Designing a nanobody against Shewanella nitrate reductase

The starting design is a 118-residue nanobody (VHH) that sits across a helical face and a neighbouring loop of nitrate reductase from Shewanella. The target sequence may be just one domain of the enzyme.

Target: MAIDQLQQGQAKRLSLLWLWLQQDETRLAALMVCQKVMQQQGITDWLISAGFIRNLIWDNLHSMTSQPLNDIDVIYWRDNNPSSAEDQAIEALLVKQIALPWSVKNQARMHLRNGDMPYISCADAMSFWPEKQTAIGVKLASIDDLTSAEFQLQVTSVFGLSCLFDLSLSPNPKRDKAIFNHRVSQKGWLIHYSKLLVTE

Starting nanobody: EVQLVESGGGLVQPGGSLRLSCAASDYTLSKYTIGWYRQAPGKGREFVAAIFRIGFKNYADSVKGRFTISRDNSKNTVYLQMNSLRAEDTAVYYCAAIRFGLEILVYWGQGTQVTVSS

Structure prediction before any mutation:
């Protein structure tokens, strides 16, 4: 397989994801609100992650209407005195802009809950999440002009996009596989998304 | 196809107010994100404000706290309330209907002149 063919495949996946986000006005608005608030807070390492992206891709590949979001997982990383109060303050700013089910977590403080060494970034924290398909996040580069070529999606995919687009469901080897198995069962993903196949 | 008509421009003193209206020729305005843009003499067109169908409003930093965008779907109209106007707000103001999809499509109005002068 030629390197150019692999790069063309990735470019097509990115273009599809951006198209689907643009067609989902709620998700697009969430990204815009987050960009505005995070810029105001001086936070540069942040993403909307997990089911926000994973479910969007899976819904479209199954030709399903998107379900209402139960939560919008916003993660950031800032190591200057992390606290749950800081997270709640950012949540309040987001809710003030638009009333969505925001969940904000500074990844600089999450290592103790997860039994890990301290994380050094959002991408680092995501590299320990139990499913490869959940370890994905997005943000917007700029929201100043919706008609500008600079209105562009930035994607952080720790395990790449292919594991989402090939409809696999894969444990992260950095985590106990029992956590993966429990989450797959509890989330009902294999029932709801019939095309998914569990892989190693 | 969407046809947009702006109104409400004019001459106003610094510190004054104007309300711009953007109306559509049919009942489709509620299907679009509606933006206001402006173009001052010798400058490019710049973003002013936008309102999404779900109520999210976004403003350029230069107009925050002074301008308010709103939508009345029963009148198929979007408004831009401009308060505390400054000389640098002088421009032709354009309404834009923005459709997201395979590509972002923008339908522009003809523009309305706003002049802020002593």
């Amino acid at each position: 397989m030629a390197i150019d063919q692999l790069q063309q495949g990735q470019a097509k996946r990115l273009s599809l994801l951006w198209l689907w986000l643009q067609q989902d006005e709620t998700r697009l608005a969430a990204l815009m609100v987050c960009q505005k608030v995070m810029q105001q807070q001086g936070i540069t390492d942040w993403l909307i992650s997990a089911g926000f992206i994973r479910n969007l891709i899976w819904d479209n590949l199954h030709s399903m209407t998107s379900q209402p979001l139960n939560d919008i997982d916003v993660i950031y990383w800032r190591d200057n005195n992390p606290s749950s109060a800081e997270d709640q303050a950012i949540e309040a700013l987001l809710v003030k802009q638009i009333a969505l089910p925001w969940s904000v977590k500074n990844q600089a403080r999450m290592h103790l809950r997860n039994g890990d060494m301290p994380y050094i970034s959002c991408a680092d924290a995501m590299s320990f999440w139990p499913e490869k398909q959940t370890a994905i996040g997005v943000k917007l580069a700029s929201i100043d002009d919706l008609t500008s070529a600079e209105f562009q999606l930035q994607v952080t995919s720790v395990f790449g996009l292919s594991c989402l687009f090939d409809l696999s469901l894969s444990p992260n080897p950095k985590r106990d596989k029992a956590i993966f198995n429990h989450r797959v069962s509890q989330k009902g993903w294999l029932i709801h998304y019939s095309k998914l196949l569990v892989t190693e | 196809e969407v046809q947009l008509v702006e109104s409400g421009g004019g001459l106003v003193q610094p510190g004054g107010s104007l309300r711009l209206s953007c109306a559509a020729s049919d009942y489709t305005l509620s299907k679009y994100t509606i933006g206001w843009y402006r173009q001052a003499p010798g400058k490019g067109r710049e973003f002013v404000a936008a309102i999404f169908r779900i109520g999210f409003k976004n403003y350029a930093d230069s107009v925050k706290g002074r301008f308010t965008i709103s939508r009345d779907n029963s009148k198929n109209t979007v408004y831009l309330q401009m308060n505390s106007l400054r000389a640098e707000d002088t421009a032709v103001y354009y309404c834009a209907a923005i459709r997201f999809g395979l590509e972002i499509l923008v339908y522009w109005g003809q523009g309305t002149q706003v002049t802020v002068s002593s």

Numbering is sequential along each chain, with no antibody scheme. The binder's CDR2 lies along the helices, with R53 forming a salt bridge to target E25, and F52, I54 and F56 covering a mostly nonpolar patch that includes target A29, M32 and V33. CDR3 reaches target L19, Q22, L28, L146, T147 and F151, while the framework meets target K36 and I143 to D145. All structures and outcomes here are computed predictions of the interface, not measurements. Each round mutates the current lead, initially this design, and is compared with it.

1. This round pairs F to D at position 52 with G to I at position 101. All told, the variant is predicted to bind more weakly. In CDR2, F52 rests on target M32 and L146, while G101 in CDR3 only grazes target L19, Q22 and Q23. The variant has no reliable pose to inspect. A carboxylate in a greasy site is plausibly costly, but either mutation could be responsible, and neither is kept.

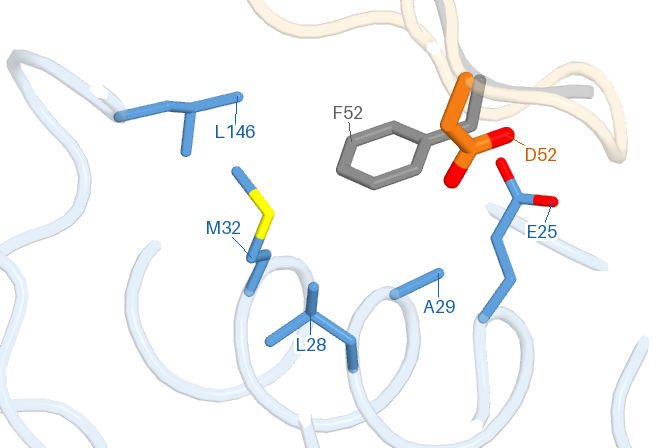
F to D at position 52, with the variant laid onto the earlier pose near target M32 and L146 (old side chain gray, new one orange, target residues blue). Throughout, dashed lines are the polar contacts of just the one model drawn; the text counts only contacts that most of the models share.

2. Next is F to Y at position 100, in CDR3. The predicted verdict is an impaired binder. F100 lies against target Q22, L28 and F151. The tyrosine version cannot be placed with confidence, so contacts don't explain why an added hydroxyl hurts. The lead stays as it is.

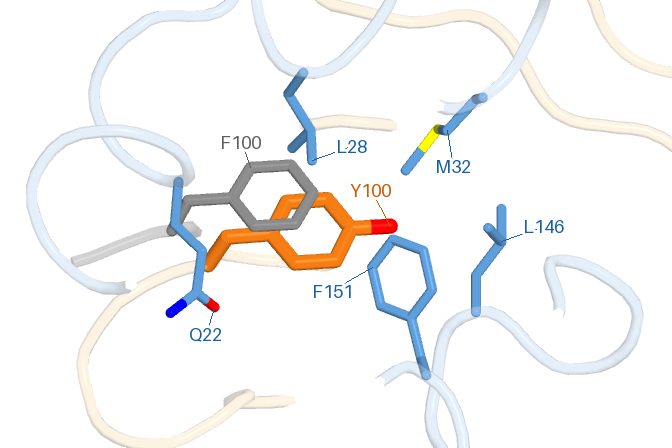
F to Y at position 100, with target Q22, L28 and F151.

3. The binder bearing F to R at position 100 is predicted to far outperform the current lead. Arginine gives up the ring's contact with target L28 but still packs against Q22 and F151, and adds L146. It also hydrogen bonds to target Q22 and to the backbone of L146, S148 and F151. The likely advantage is a long side chain ending in donors that can reach the loop's carbonyls. Elsewhere, binder I54 gains a backbone hydrogen bond to target E25. This becomes the lead.

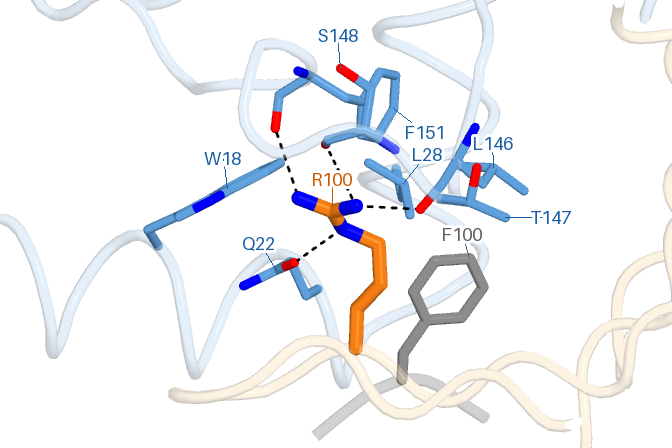
F to R at position 100, with target Q22, L146, S148 and F151.

4. Introducing F to L at position 52 and R to Y at position 53 decreases the predicted affinity. In the lead, F52 spans target E25, L28, A29, M32 and L146, of which leucine reaches only E25 and M32. Y53 keeps the backbone hydrogen bond and packing with target E25 but cannot form the salt bridge. Either loss could matter, and both mutations are dropped.

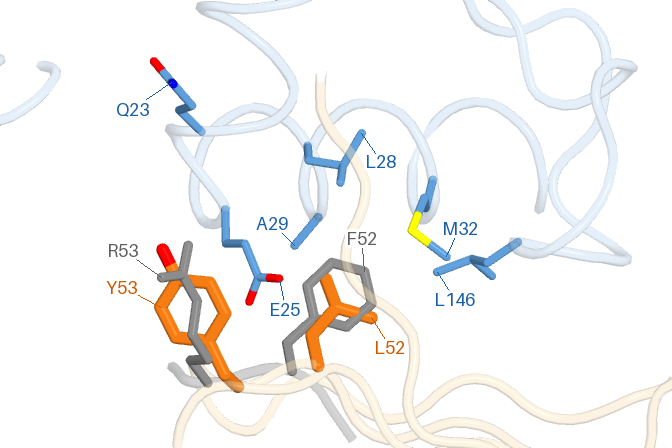
F to L at position 52 and R to Y at position 53, with target E25, L28, M32 and L146.

5. CDR1 receives T to I at position 28 and T to I at position 33. Overall, this variant is expected to bind more strongly. Binder position 28 has no lasting target contact in either form. Position 33 trades a hydrogen bond with target E25 for packing against E25 and L146. That makes I33 the likelier contributor, though the round doesn't isolate it. Both carry forward into the new lead.

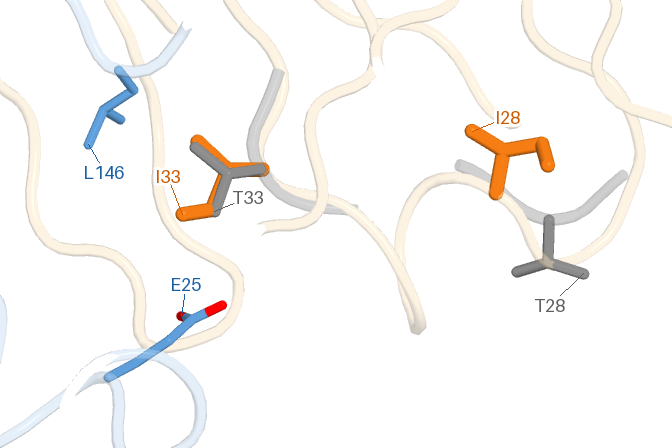
T to I at positions 33 and 28, with target E25 and L146.

6. For N to W at position 58, in CDR2, the computed verdict is an improved binder. Asparagine touches target M32 and hydrogen bonds to K36. Tryptophan loses that bond but lies across target M32, K36 and I143, and binder D61 gains a salt bridge to K36. The broad ring probably suits these nonpolar surfaces, including the lysine's carbon chain, enough to offset small losses elsewhere. W58 joins the lead.

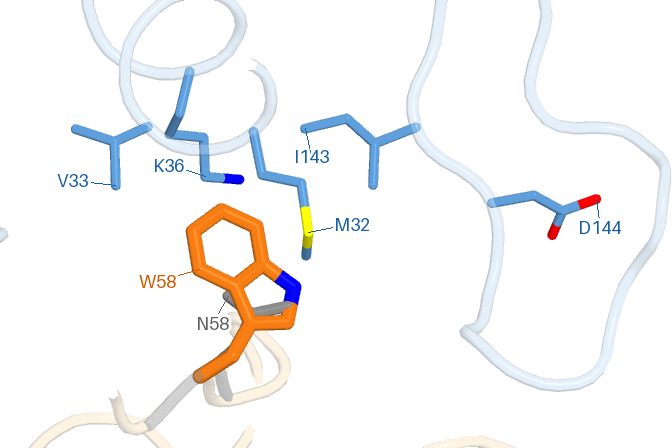
N to W at position 58, with target M32, K36 and I143.

7. The binder bearing R to K at position 100 and L to G at position 102 is predicted to perform about like the current lead. Lysine keeps the hydrogen bonds to the backbone of target L146 and S148, loses the one to Q22, and adds a salt bridge to D144. Glycine gives up leucine's contact with target L19. Lysine seems a workable donor here, although the two effects could be cancelling. Neither is adopted.

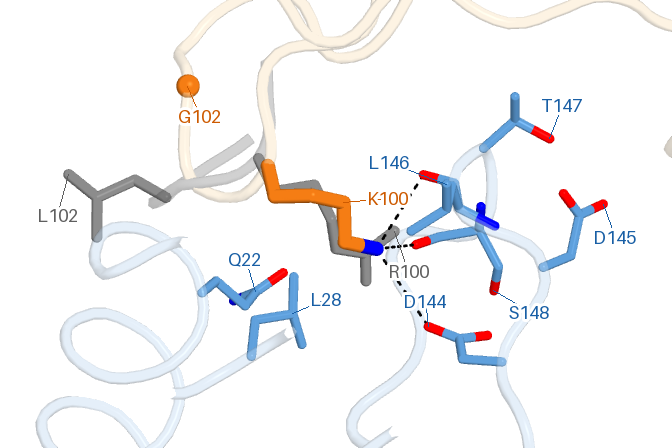
R to K at position 100 and L to G at position 102, with target Q22, D144, L146 and S148.

8. Introducing F to V at position 52 sharply decreases the expected affinity. The phenyl ring covers target E25, L28, M32 and L146, whereas valine merely brushes A29. Binder W58 also loses its contact with target K36. Valine is hydrophobic but apparently too short to fill this site, so F52 stays.

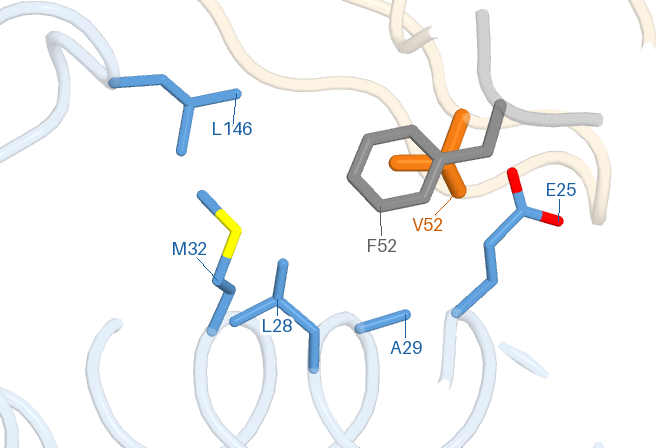
F to V at position 52, with target E25, L28, A29, M32 and L146.

9. With I to D at position 54, in CDR2, the variant is predicted to bind far more weakly. Isoleucine packs against target E25 and T26, and its backbone hydrogen bonds to E25. Aspartate holds no stable contact, and binder Y37 and F47 both lose their packing on target D145. Less nonpolar surface and repulsion from target E25 are both plausible causes. The lead keeps I54.

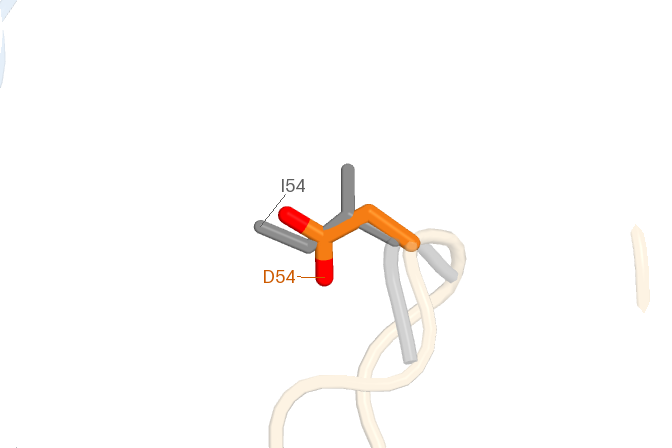
I to D at position 54, with the old binder laid onto the new pose and no target residue close enough to draw.

10. For F to Y at position 52, the modelled verdict is a badly impaired binder. Tyrosine retains phenylalanine's contacts with target E25 and L146 but loses L28 and M32. The site may have neither room nor a partner for the hydroxyl, so being aromatic is apparently not enough. The mutation is discarded.

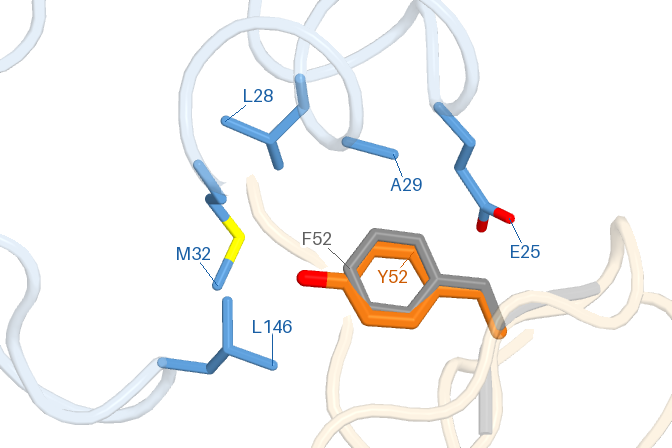
F to Y at position 52, with target E25, L28, M32 and L146.

11. The binder bearing F to I at position 56, in CDR2, is predicted to fall far short of the current lead. F56 lies on target A29, V33 and I98. Isoleucine keeps the target's A29 and I98 but misses V33, and binder I33 slips off target E25. A smaller, branched side chain probably cannot cover this patch as the ring does. F56 remains.

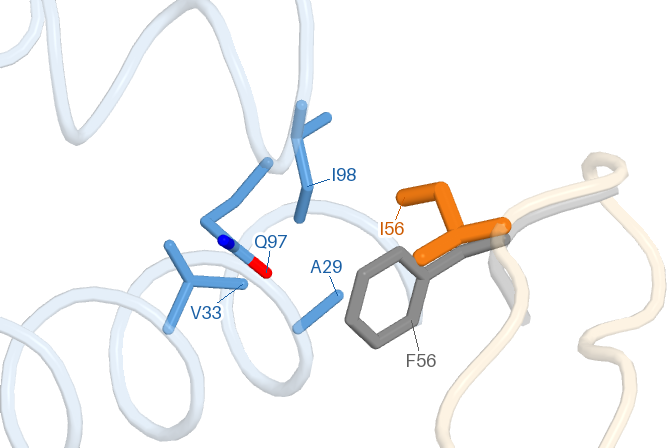
F to I at position 56, with target A29, V33 and I98.

12. Introducing R to K at position 53 leaves the predicted affinity about unchanged. Lysine reproduces arginine's salt bridge, packing and backbone hydrogen bond with target E25, although binder I33 loses touch with that residue. Either long, positive side chain seems to serve. The lead retains R53.

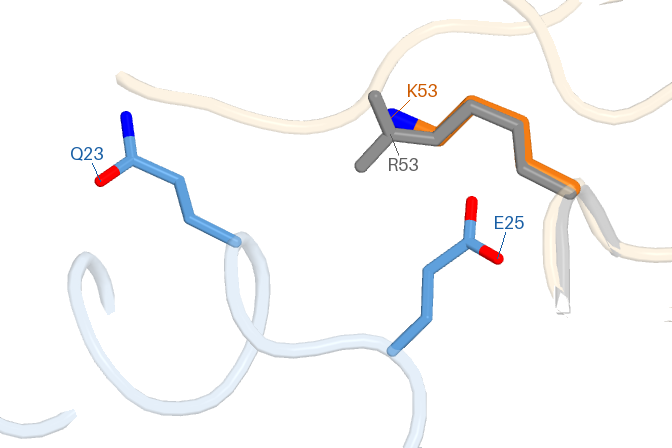
R to K at position 53, with target Q23 and E25.

13. With F to Y at position 56, the variant is expected to bind more weakly. Tyrosine touches the same target residues as phenylalanine, A29, V33 and I98, so its own contacts don't explain the drop. Elsewhere the changes are mixed: binder W58 loses target I143, for example, while binder R100 gains a hydrogen bond to the backbone of target F151. The mutation is not kept.

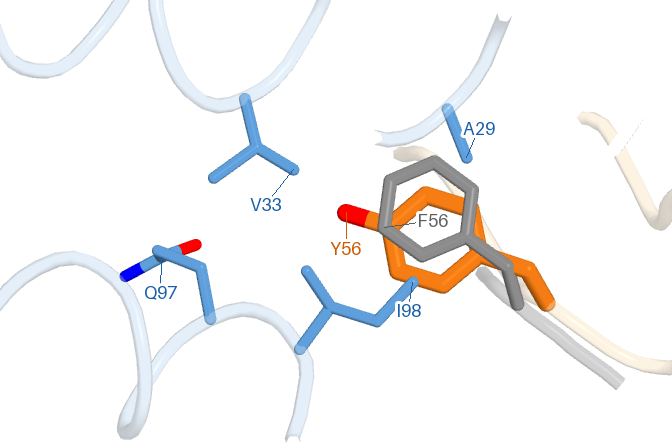
F to Y at position 56, with target A29, V33, Q97 and I98.

14. For F to G at position 52, the predicted verdict is a much poorer binder. The ring's packing on target E25, L28, M32 and L146 shrinks to a glancing touch on E25, and binder W58 loses target K36 and I143. This suggests that F52 both fills the site and helps seat its neighbours. The lead is unchanged.

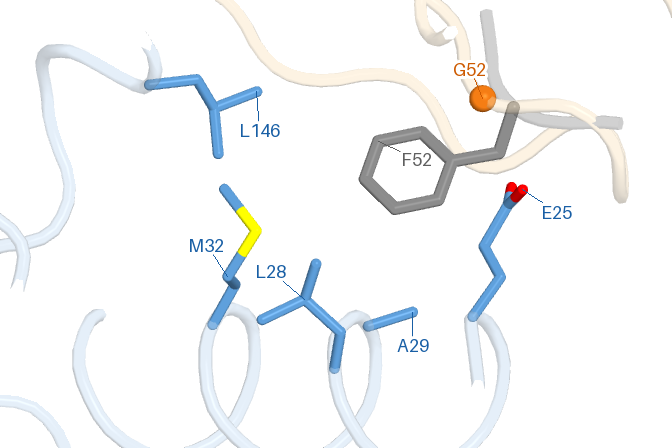
F to G at position 52, with target E25, L28, M32 and L146.

15. The binder bearing R to I at position 100 is predicted to underperform the current lead by a wide margin. Isoleucine packs against target Q22 and F151 but cannot replace arginine's hydrogen bonds to Q22 and the backbone of L146 and S148. Together with the phenylalanine and tyrosine results, this points to a need for a flexible, positively charged donor. R100 stays.

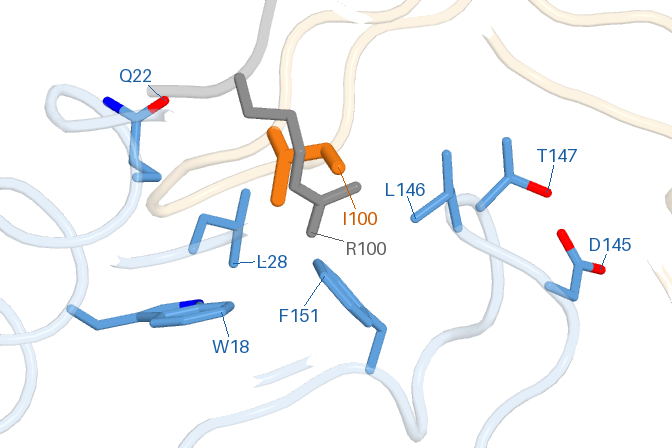
R to I at position 100, with target Q22, L146 and F151.

16. Introducing R to E at position 53 and R to K at position 100 lowers the computed affinity. E53 keeps the backbone hydrogen bond to target E25, but like charges now sit where the salt bridge was. K100 hydrogen bonds to the backbone of target L146 but lacks arginine's bonds to Q22 and S148. Since K100 is tolerated in round 7, the charge reversal is the stronger suspect, though it isn't isolated. Both are dropped.

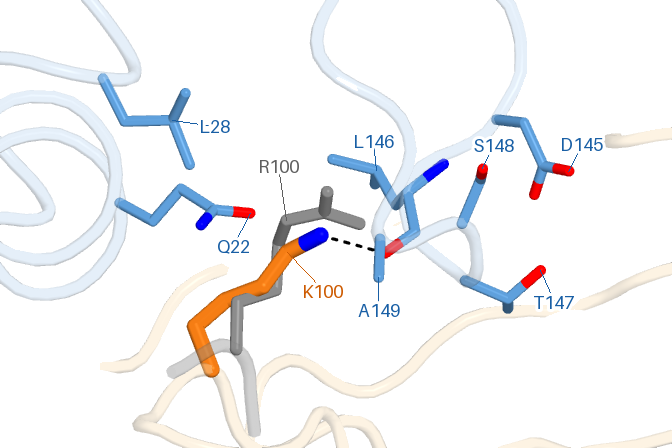
R to K at position 100, with target Q22, L146 and S148.

17. With I to L at position 98 of the binder, in CDR3, the variant is predicted to bind about the same. Isoleucine touches target L146 and T147, and leucine only L146. Binder I104 and W108 lose some packing on the target loop, while binder G101 gains a backbone hydrogen bond to target Q22. These shifts may balance out, and the lead keeps isoleucine.

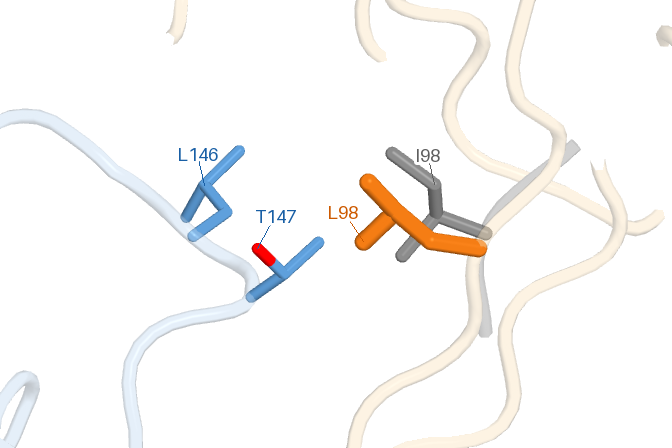
I to L at binder position 98, with target L146 and T147.

18. For G to Y at position 101 together with L to K at position 102, the computed verdict is a weaker binder. Tyrosine packs against target L19 and Q23, which glycine only grazes, while lysine loses most of leucine's contact with L19. The loop may need glycine's flexibility, or lysine may be a poor neighbour for L19, but the pair can't be separated. Neither is kept.

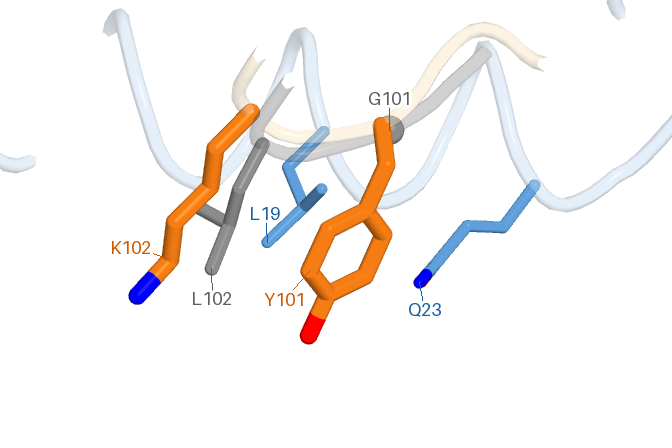
G to Y at position 101 and L to K at position 102, with target L19 and Q23.

The best design overall is the lead from round 6, which carries F to R at position 100, T to I at positions 28 and 33, and N to W at position 58. It is predicted to bind far better than the start, with a confidently modelled interface.

Final nanobody: EVQLVESGGGLVQPGGSLRLSCAASDYILSKYIIGWYRQAPGKGREFVAAIFRIGFKWYADSVKGRFTISRDNSKNTVYLQMNSLRAEDTAVYYCAAIRRGLEILVYWGQGTQVTVSS

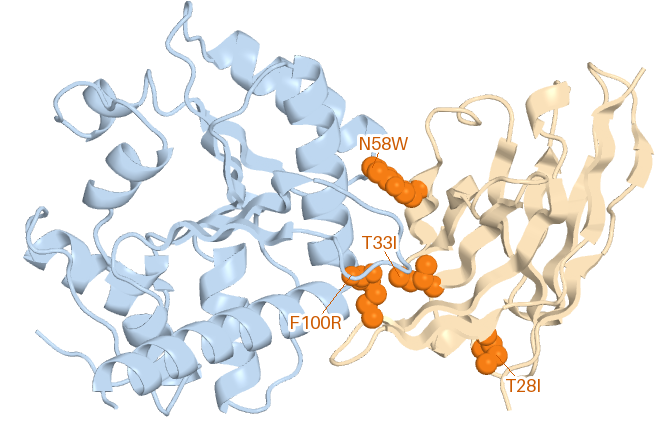
The whole final complex, with the target pale blue, the binder pale orange and the side chains that differ from the start as orange spheres.

For this target, the predictions favor a hydrophobic CDR2 face flanked by positive side chains. Binder position 52 does best with phenylalanine against target L28, M32 and L146, and position 56 with phenylalanine over target A29, V33 and I98. Tryptophan at 58 extends that face to target K36 and I143. Isoleucine suits 54 and probably 33, and either isoleucine or leucine serves at binder position 98. Position 53 favors arginine or lysine opposite target E25. Position 100 favors arginine, with lysine a possible substitute, to hydrogen bond with the target backbone at L146 and S148.

The predictions argue against smaller side chains or tyrosine at 52 and 56, acidic residues near target E25, and aromatic or purely hydrophobic residues at 100. Bulk at 101 also looks unpromising, though it appears only alongside other mutations.